Shaping a nanobody against an EthD domain-containing protein

The target is an EthD domain-containing protein from the fungus Exophiala mesophila, and the sequence used here may cover just one domain. The binding site is a largely nonpolar surface built from helices and adjoining strand and loop residues, with a few charged side chains among them.

Target sequence: MTANPGTIALHVLYPRDETSTFNLEYYLSTHMALAEKAWKEHGLLTYNVIEAPDPKSPYSIATFLTWEARGESGMDGVMAGFASELGKALAEDVPNFSNRTPAVVVGPVKASNSV

Starting nanobody sequence: EVQLQASGGGLVQAGGSLRLSCAASGSLFRINSAAWYRQSPGKERELVAKSAGGTITYADSVKGRFTISNDAAKNTVDLQMNSLKPEDTAVYYCNAVLKYSSSRIGPYFDVWGQGTQVTVSS

Here is the predicted structure of the unmutated complex.
């Protein structure tokens, strides 16, 4: 397979601990709607949001996004999305639904398979 | 548009010197760590030099001849190449981990620059 398979994965993970809070209704209805608006033109393709049912999980909410790979490195689209005015607004919206800073992992998909 | 732009390649006689430069464009992304790789035709890309977390690593074949350096003010990483040999002929690529610096969420992005040709003649 090519070194750049045409997609970028972005994982956003919200920590869980004894004092963490998360407003899922706001997140799904408001924050994710803003994310679609902000990032569609920059290559956002899909996202899935899960709520971890295990109370011992170190993360309560996880969002898995895929993007078109753009530019030589593949990363130009996702980086432009973060740099846009709406992308900055998304980052600043986090306190409206979570009292924790999410962990963010982003990179080219290195392997994908259907079984 | 955030890109890594590599420059400074060219043709040089054996024993000569070249300085490669890799610049991150755009004010929102800062070089957190960086590396230079090279690739000759028909060979795999190999690490030449890496600067990360205050640690600098060189390939054995370039130790003592090449120096990697950062310039935070210019948001660049450079590779000074001295005592060049014909076997140093390759396309040189910079790679960097860029930090998004506009917010406290600051994700890190692993990006590559375009290659720049270095040709060392005997």
């Amino acid at each position: 397979m090519t070194a750049n398979p045409g997609t970028i994965a972005l994982h956003v993970l919200y920590p869980r601990d004894e004092t963490s809070t998360f407003n899922l209704e706001y997140y799904l209805s408001t924050h994710m709607a803003l994310a679609e608006k902000a990032w569609k033109e920059h290559g956002l393709l899909t996202y899935n949001v899960i709520e971890a049912p295990d109370p011992k999980s170190p993360y309560s909410i996880a969002t898995f996004l895929t993007w078109e790979a753009r530019g030589e490195s593949g990363m130009d689209g996702v980086m432009a999305g973060f740099a846009s005015e709406l992308g900055k607004a998304l980052a600043e919206d986090v306190p409206n639904f979570s009292n924790r800073t999410p962990a963010v992992v982003v990179g080219p998909v290195k392997a994908s398979n259907s079984v | 548009e955030v890109q890594l732009q590599a420059s400074g390649g060219g043709l040089v006689q054996a024993g000569g010197s070249l300085r490669l430069s890799c610049a991150a464009s755009g004010s929102l992304f800062r070089i957190n760590s960086a590396a230079w790789y090279r690739q000759s035709p028909g060979k795999e890309r190999e690490l030449v030099a890496k600067s990360a977390g205050g640690t600098i690593t060189y390939a054995d074949s370039v130790k003592g001849r090449f120096t990697i350096s950062n310039d935070a003010a210019k948001n660049t990483v450079d590779l000074q190449m001295n005592s060049l040999k014909p076997e140093d002929t390759a396309v040189y690529y910079c790679n960097a981990v860029l930090k998004y610096s506009s917010s406290r969420i600051g994700p890190y992005f692993d990006v590559w620059g375009q290659g720049t040709q270095v040709t060392v003649s005997s």

All structures and outcomes here are predicted by a model, not measured in an experiment. The starting binder meets the target mainly through its CDR3 loop, helped by Leu28 and Phe29 of CDR1. Each variant is made from the best design so far and compared with it.

The first mutation is F109W. The binder's Phe109, in CDR3, lies against target Met75, Val78, Met79, Phe82 and Val106. Modelling F109W suggests poorer binding. The variant has no reliable pose, but the larger indole may not fit where the phenyl ring does.

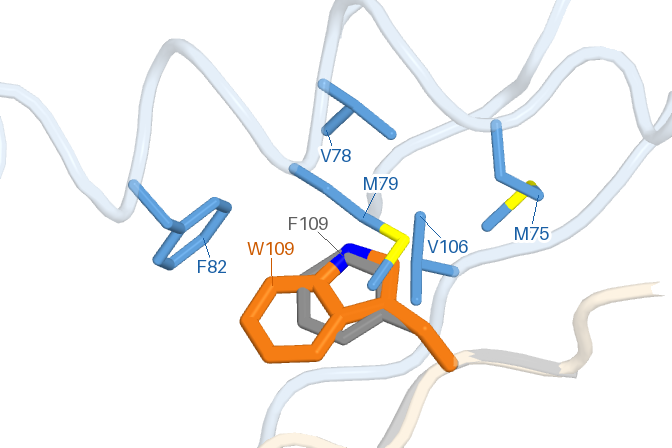
F109W laid onto the earlier pose, with the old side chain gray, the new one orange, and target Met75, Val78, Met79, Phe82 and Val106 blue. The close-ups each come from a single predicted structure, whose polar contacts are dashed; the text follows the consensus of the predictions, so the two can differ.

Y100H replaces a CDR3 tyrosine that rests on target Phe82 and hydrogen-bonds to its backbone. With Y100H in place, predicted binding falls. The new contacts are uncertain, though histidine may be too short to make the same interactions.

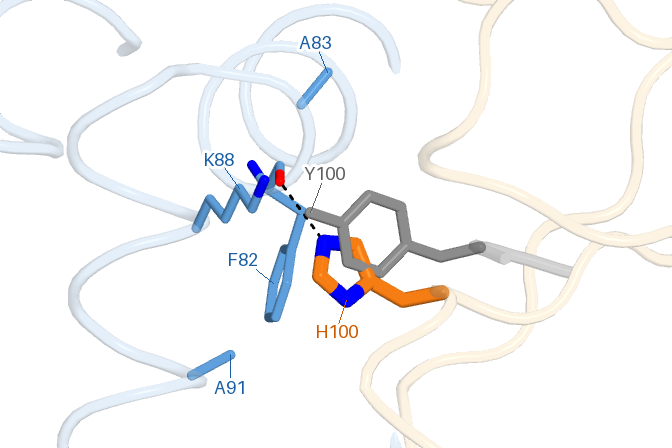
Y100H beside target Phe82, Ala83, Lys88 and Ala91.

L28M changes a CDR1 leucine that touches target Ala83. This variant is predicted to engage the target less strongly than the starting design. It cannot be placed with confidence, so contacts do not explain the loss.

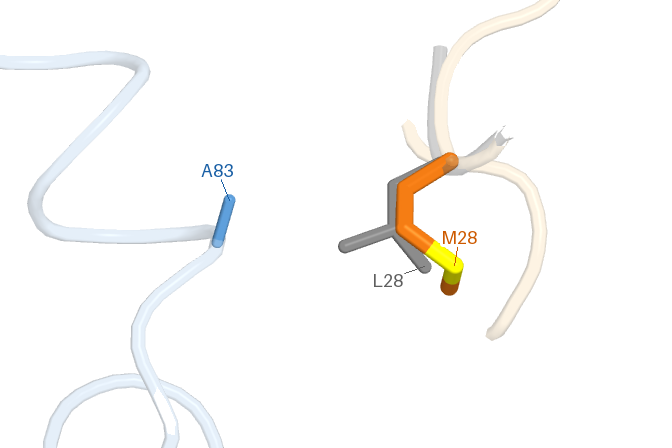
L28M laid onto the earlier pose, beside target Ala83.

S103I and F109G come together in CDR3, where Ser103 grazes target Ala91 and Phe109 covers the patch around target Met79. Against the starting design, predicted binding is weaker. No dependable pose emerges. Losing the ring is a plausible cause, but the two mutations are not separated.

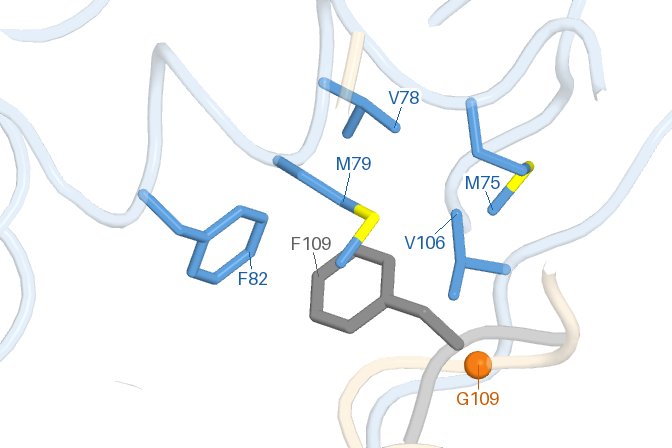
F109G laid onto the earlier pose, among target Met75, Val78, Met79, Phe82 and Val106.

P107V replaces a CDR3 proline lying against target Phe82 and Val104. What it produces in the model is much tighter binding, and it is carried forward. Valine keeps both partners, while the binder's Arg104 gains contact with target Ala91 and Glu92, including a salt bridge to the latter. Removing proline's backbone constraint may let the loop settle better while preserving a compact nonpolar side chain.

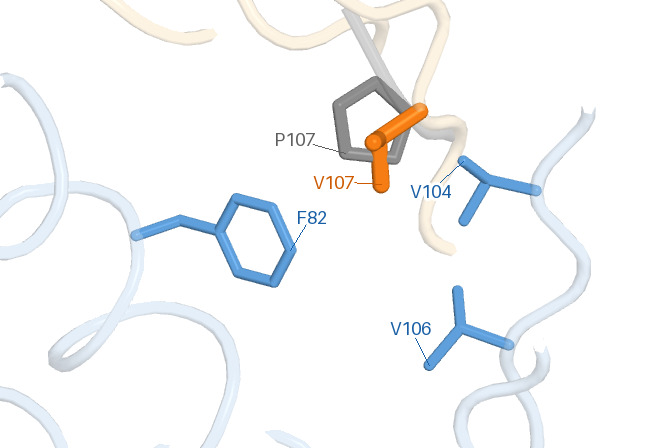
P107V beside target Phe82, Val104 and Val106.

F29M alters the CDR1 ring that spans target Met79 and Ala83. Given this mutation, predicted binding drops. Methionine retains only target Met79, and the binder's Leu28 also loses target Ala83, although its Arg104 gains target Val94. The ring probably helps seat CDR1 against the helix.

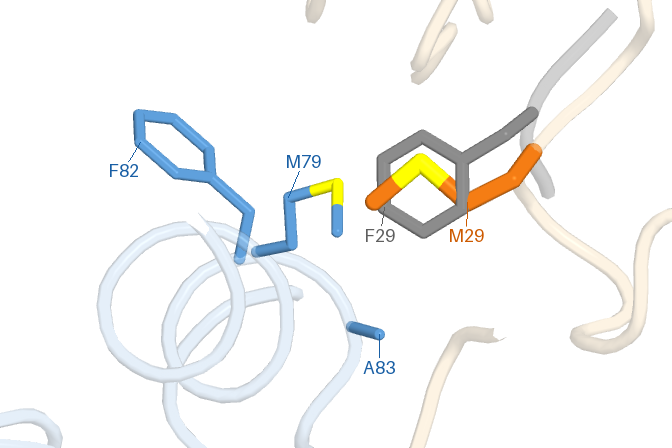
F29M beside target Met79, Phe82 and Ala83.

The next variant combines R104Y and V107W in CDR3. Arg104 contacts target Ala91, Glu92 and Pro95 and forms the salt bridge, while Val107 meets target Phe82 and Val104. Modelling the pair suggests far poorer binding. Without a trustworthy pose, this variant alone cannot distinguish the lost charge from the added bulk.

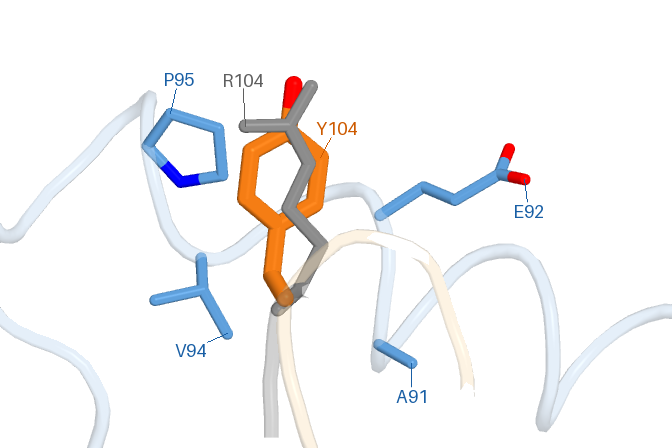
R104Y beside target Ala91, Glu92, Val94 and Pro95.

I105V and V107L shorten one CDR3 side chain and lengthen another. Beforehand, Ile105 touches target Pro102 and Val104, and Val107 touches target Phe82 and Val104. With both mutations in place, predicted binding falls sharply. Leu107 keeps the same partners, but Val105 exchanges its predecessor's for target Ala91. Either mutation could be responsible, and the loop appears sensitive even to conservative changes in shape.

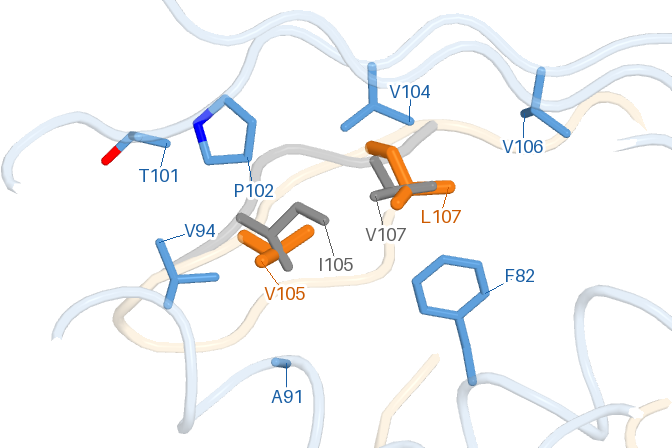
I105V and V107L among target residues including Phe82, Ala91, Pro102 and Val104.

Y100R puts a flexible, charged side chain in place of the binder ring that contacts target Phe82. This variant is expected to engage the target far less strongly than the best design so far. Its pose is unresolved, but arginine is probably a poor substitute for a broad aromatic surface here.

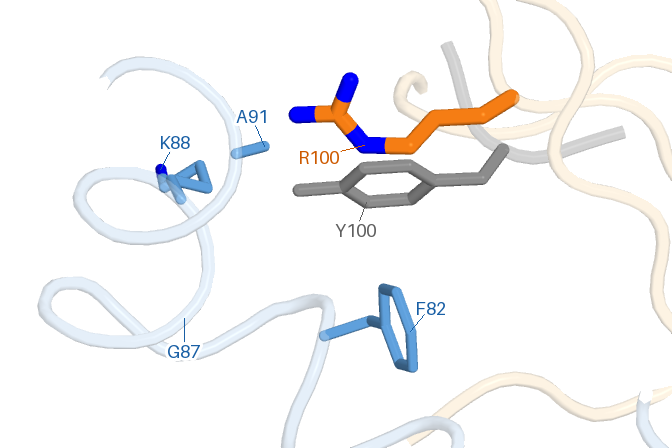
Y100R laid onto the earlier pose, beside target Phe82, Gly87, Lys88 and Ala91.

R104Y is next paired with G106V. The binder's Arg104 lies along target Ala91, Glu92 and Pro95, while its Gly106 only brushes target Thr101, Pro102 and Val104. Compared with the best design so far, predicted binding is stronger, and both mutations join P107V. Tyr104 rests on target Glu92, Val94 and Pro95, the new valine grazes target Val104, and the binder's Ile105 gains target Val94.

The salt bridge thus appears dispensable. Ring packing may compensate for it, and valine may stiffen the loop, though neither mutation can be credited alone. The result also points to V107W as the likelier problem in the earlier pairing.

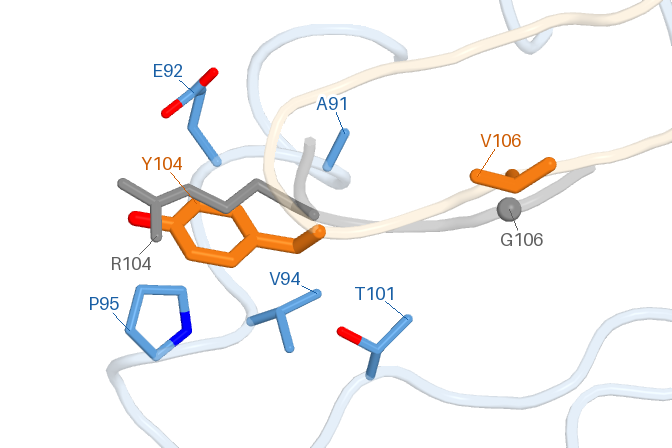
R104Y and G106V beside target Ala91, Glu92, Val94, Pro95 and Thr101.

Y104H changes the binder's new tyrosine, which covers target Glu92, Val94 and Pro95. The predicted result is essentially unaltered binding, so tyrosine stays. Histidine reaches the same residues, suggesting that a smaller flat ring serves about equally well.

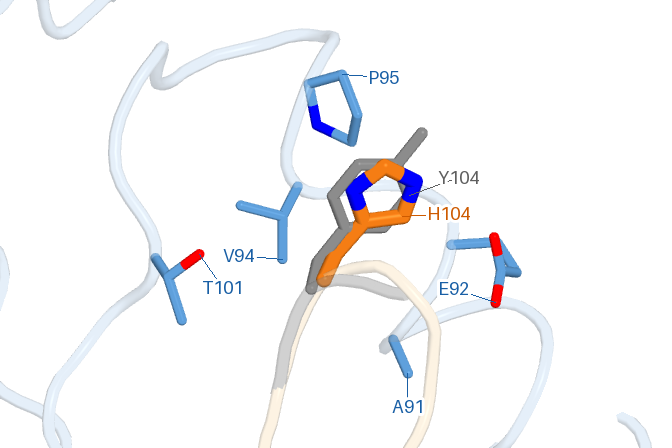
Y104H beside target residues including Glu92, Val94 and Pro95.

Another variant joins N32Y to Y104H. Asn32, in CDR1, has no lasting target contact, whereas Tyr104 meets target Glu92, Val94 and Pro95. Given both mutations, computed binding stays about level, and neither is kept. Histidine again preserves the contacts, and Tyr32 finds no steady partner, which probably explains its lack of effect.

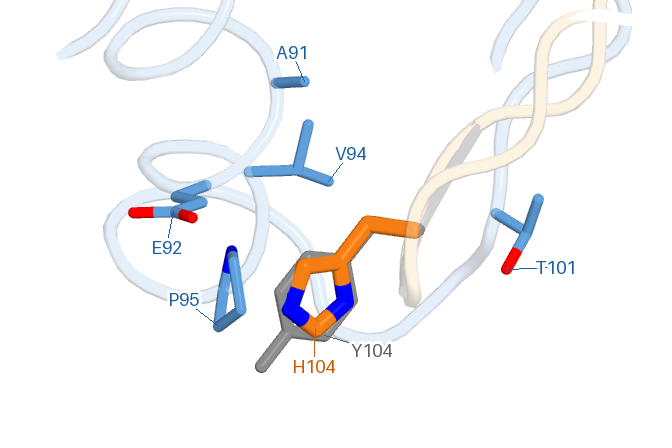
Y104H in the double variant, near target Glu92, Val94 and Pro95.

Y100W enlarges the binder ring that lies on target Phe82 and bonds to its backbone. Modelling suggests roughly unchanged binding, and tyrosine is retained. Tryptophan loses the hydrogen bond but touches target Phe82 and Ala91, while the binder's Val111 gains target Met75. Extra packing may offset the lost bond, something histidine and arginine apparently cannot manage.

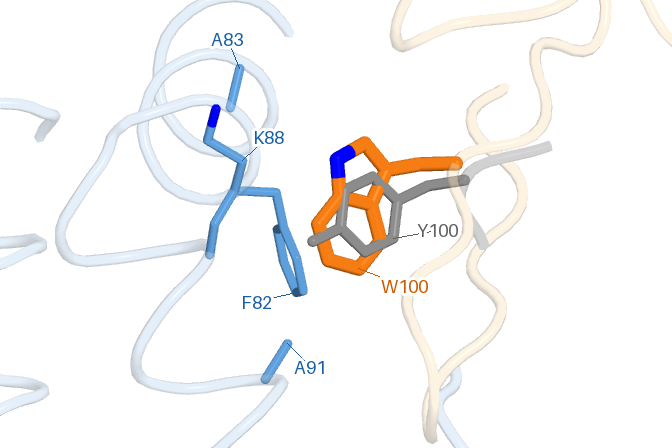
Y100W beside target Phe82, Ala83, Lys88 and Ala91.

S102V replaces a CDR3 serine that scarcely reaches target Ala91. With it in place, predicted binding holds about steady, so serine remains. The valine contacts target Lys88 and Ala91, and the binder's Leu28 also reaches that lysine. Target Glu92 gains the binder's Ser103 but loses its Tyr104. Added contacts need not help when others are rearranged.

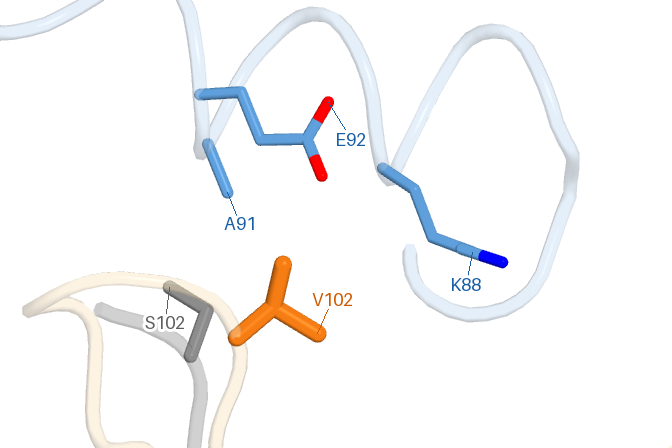
S102V beside target Lys88, Ala91 and Glu92.

V107W now appears alone, replacing a binder valine nestled against target Phe82, Val104 and Val106. The variant is predicted to engage the target far less strongly than the best design so far. Tryptophan keeps target Phe82 and Val104 and reaches target Leu10, but the binder's Ile105 loses target Pro102 and its Phe109 loses target Val78. The bulky ring seems to pry its neighbours away.

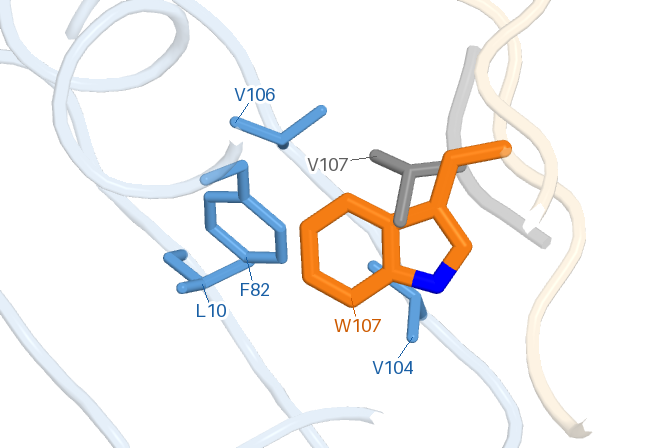
V107W beside target Leu10, Phe82, Val104 and Val106.

F109R introduces a charge where the binder's ring meets target Met75, Val78, Met79, Phe82 and Val106. Against the best design so far, predicted binding is far weaker. There is no reliable pose, but this nonpolar patch offers little to stabilize a charge. Together with tryptophan and glycine, arginine suggests that both size and hydrophobicity matter here.

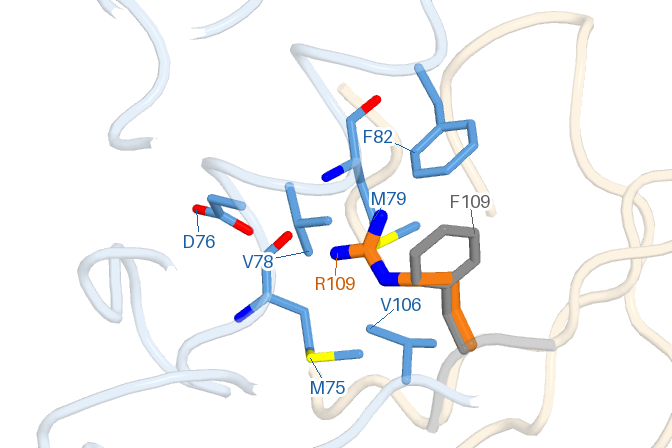
F109R laid onto the earlier pose, among target residues including Met75, Met79 and Phe82.

F29V and D110E alter two binder loops. Phe29 in CDR1 contacts target Met79 and Ala83, while Asp110 in CDR3 skims target Met75. What the pair produces is much weaker predicted binding. The pose is uncertain and the effects cannot be separated, although loss of the ring would agree with the F29M result.

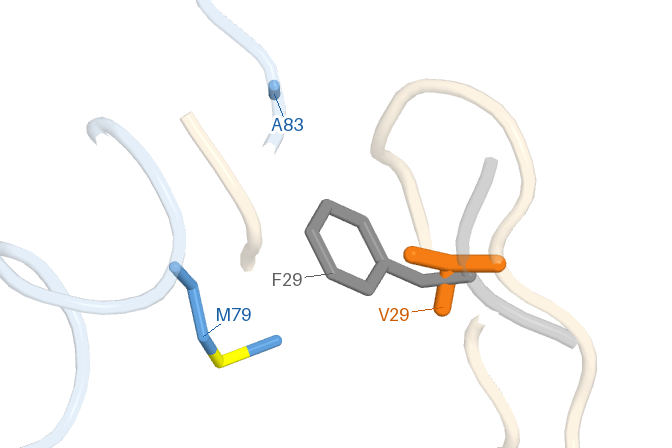
F29V laid onto the earlier pose, beside target Met79 and Ala83.

The best design overall carries R104Y, G106V and P107V. It is predicted to bind far better than the start, with moderate confidence in the modelled interface.

Final nanobody sequence: EVQLQASGGGLVQAGGSLRLSCAASGSLFRINSAAWYRQSPGKERELVAKSAGGTITYADSVKGRFTISNDAAKNTVDLQMNSLKPEDTAVYYCNAVLKYSSSYIVVYFDVWGQGTQVTVSS

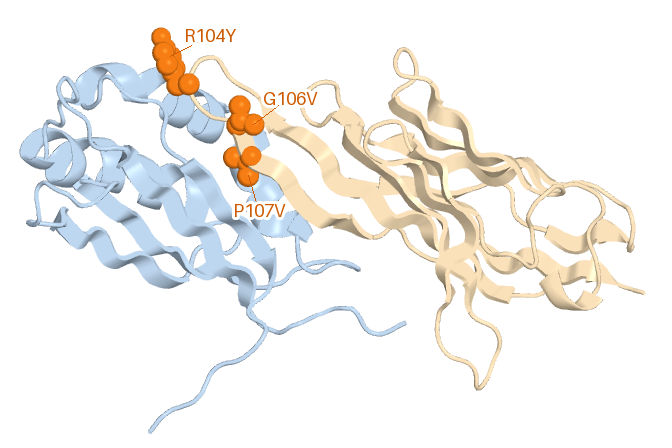
The final complex, with the target pale blue, the binder pale orange, and the side chains changed by R104Y, G106V and P107V as orange spheres.

For this target, the predictions favor a closely fitted, mostly nonpolar CDR3. The binder's Phe109 covers the patch around target Met79 and Phe82, and a large aromatic at binder position 100, tyrosine or tryptophan, also lies against Phe82. A compact valine suits binder position 107, with Ile105 reaching target Ala91, Val94 and Pro102. Tyrosine or histidine at binder position 104, accompanied by valine at 106, suits the surface around target Pro95. In CDR1, the predictions favor keeping Leu28 and Phe29 against target Ala83.

They disfavor enlarging, removing or charging the binder's side chain at 109, placing histidine or arginine at 100, putting tryptophan at 107, combining I105V with V107L, and giving up the ring at 29. On this surface, a side chain that fits without displacing its neighbours appears to be worth more than one that simply reaches farther.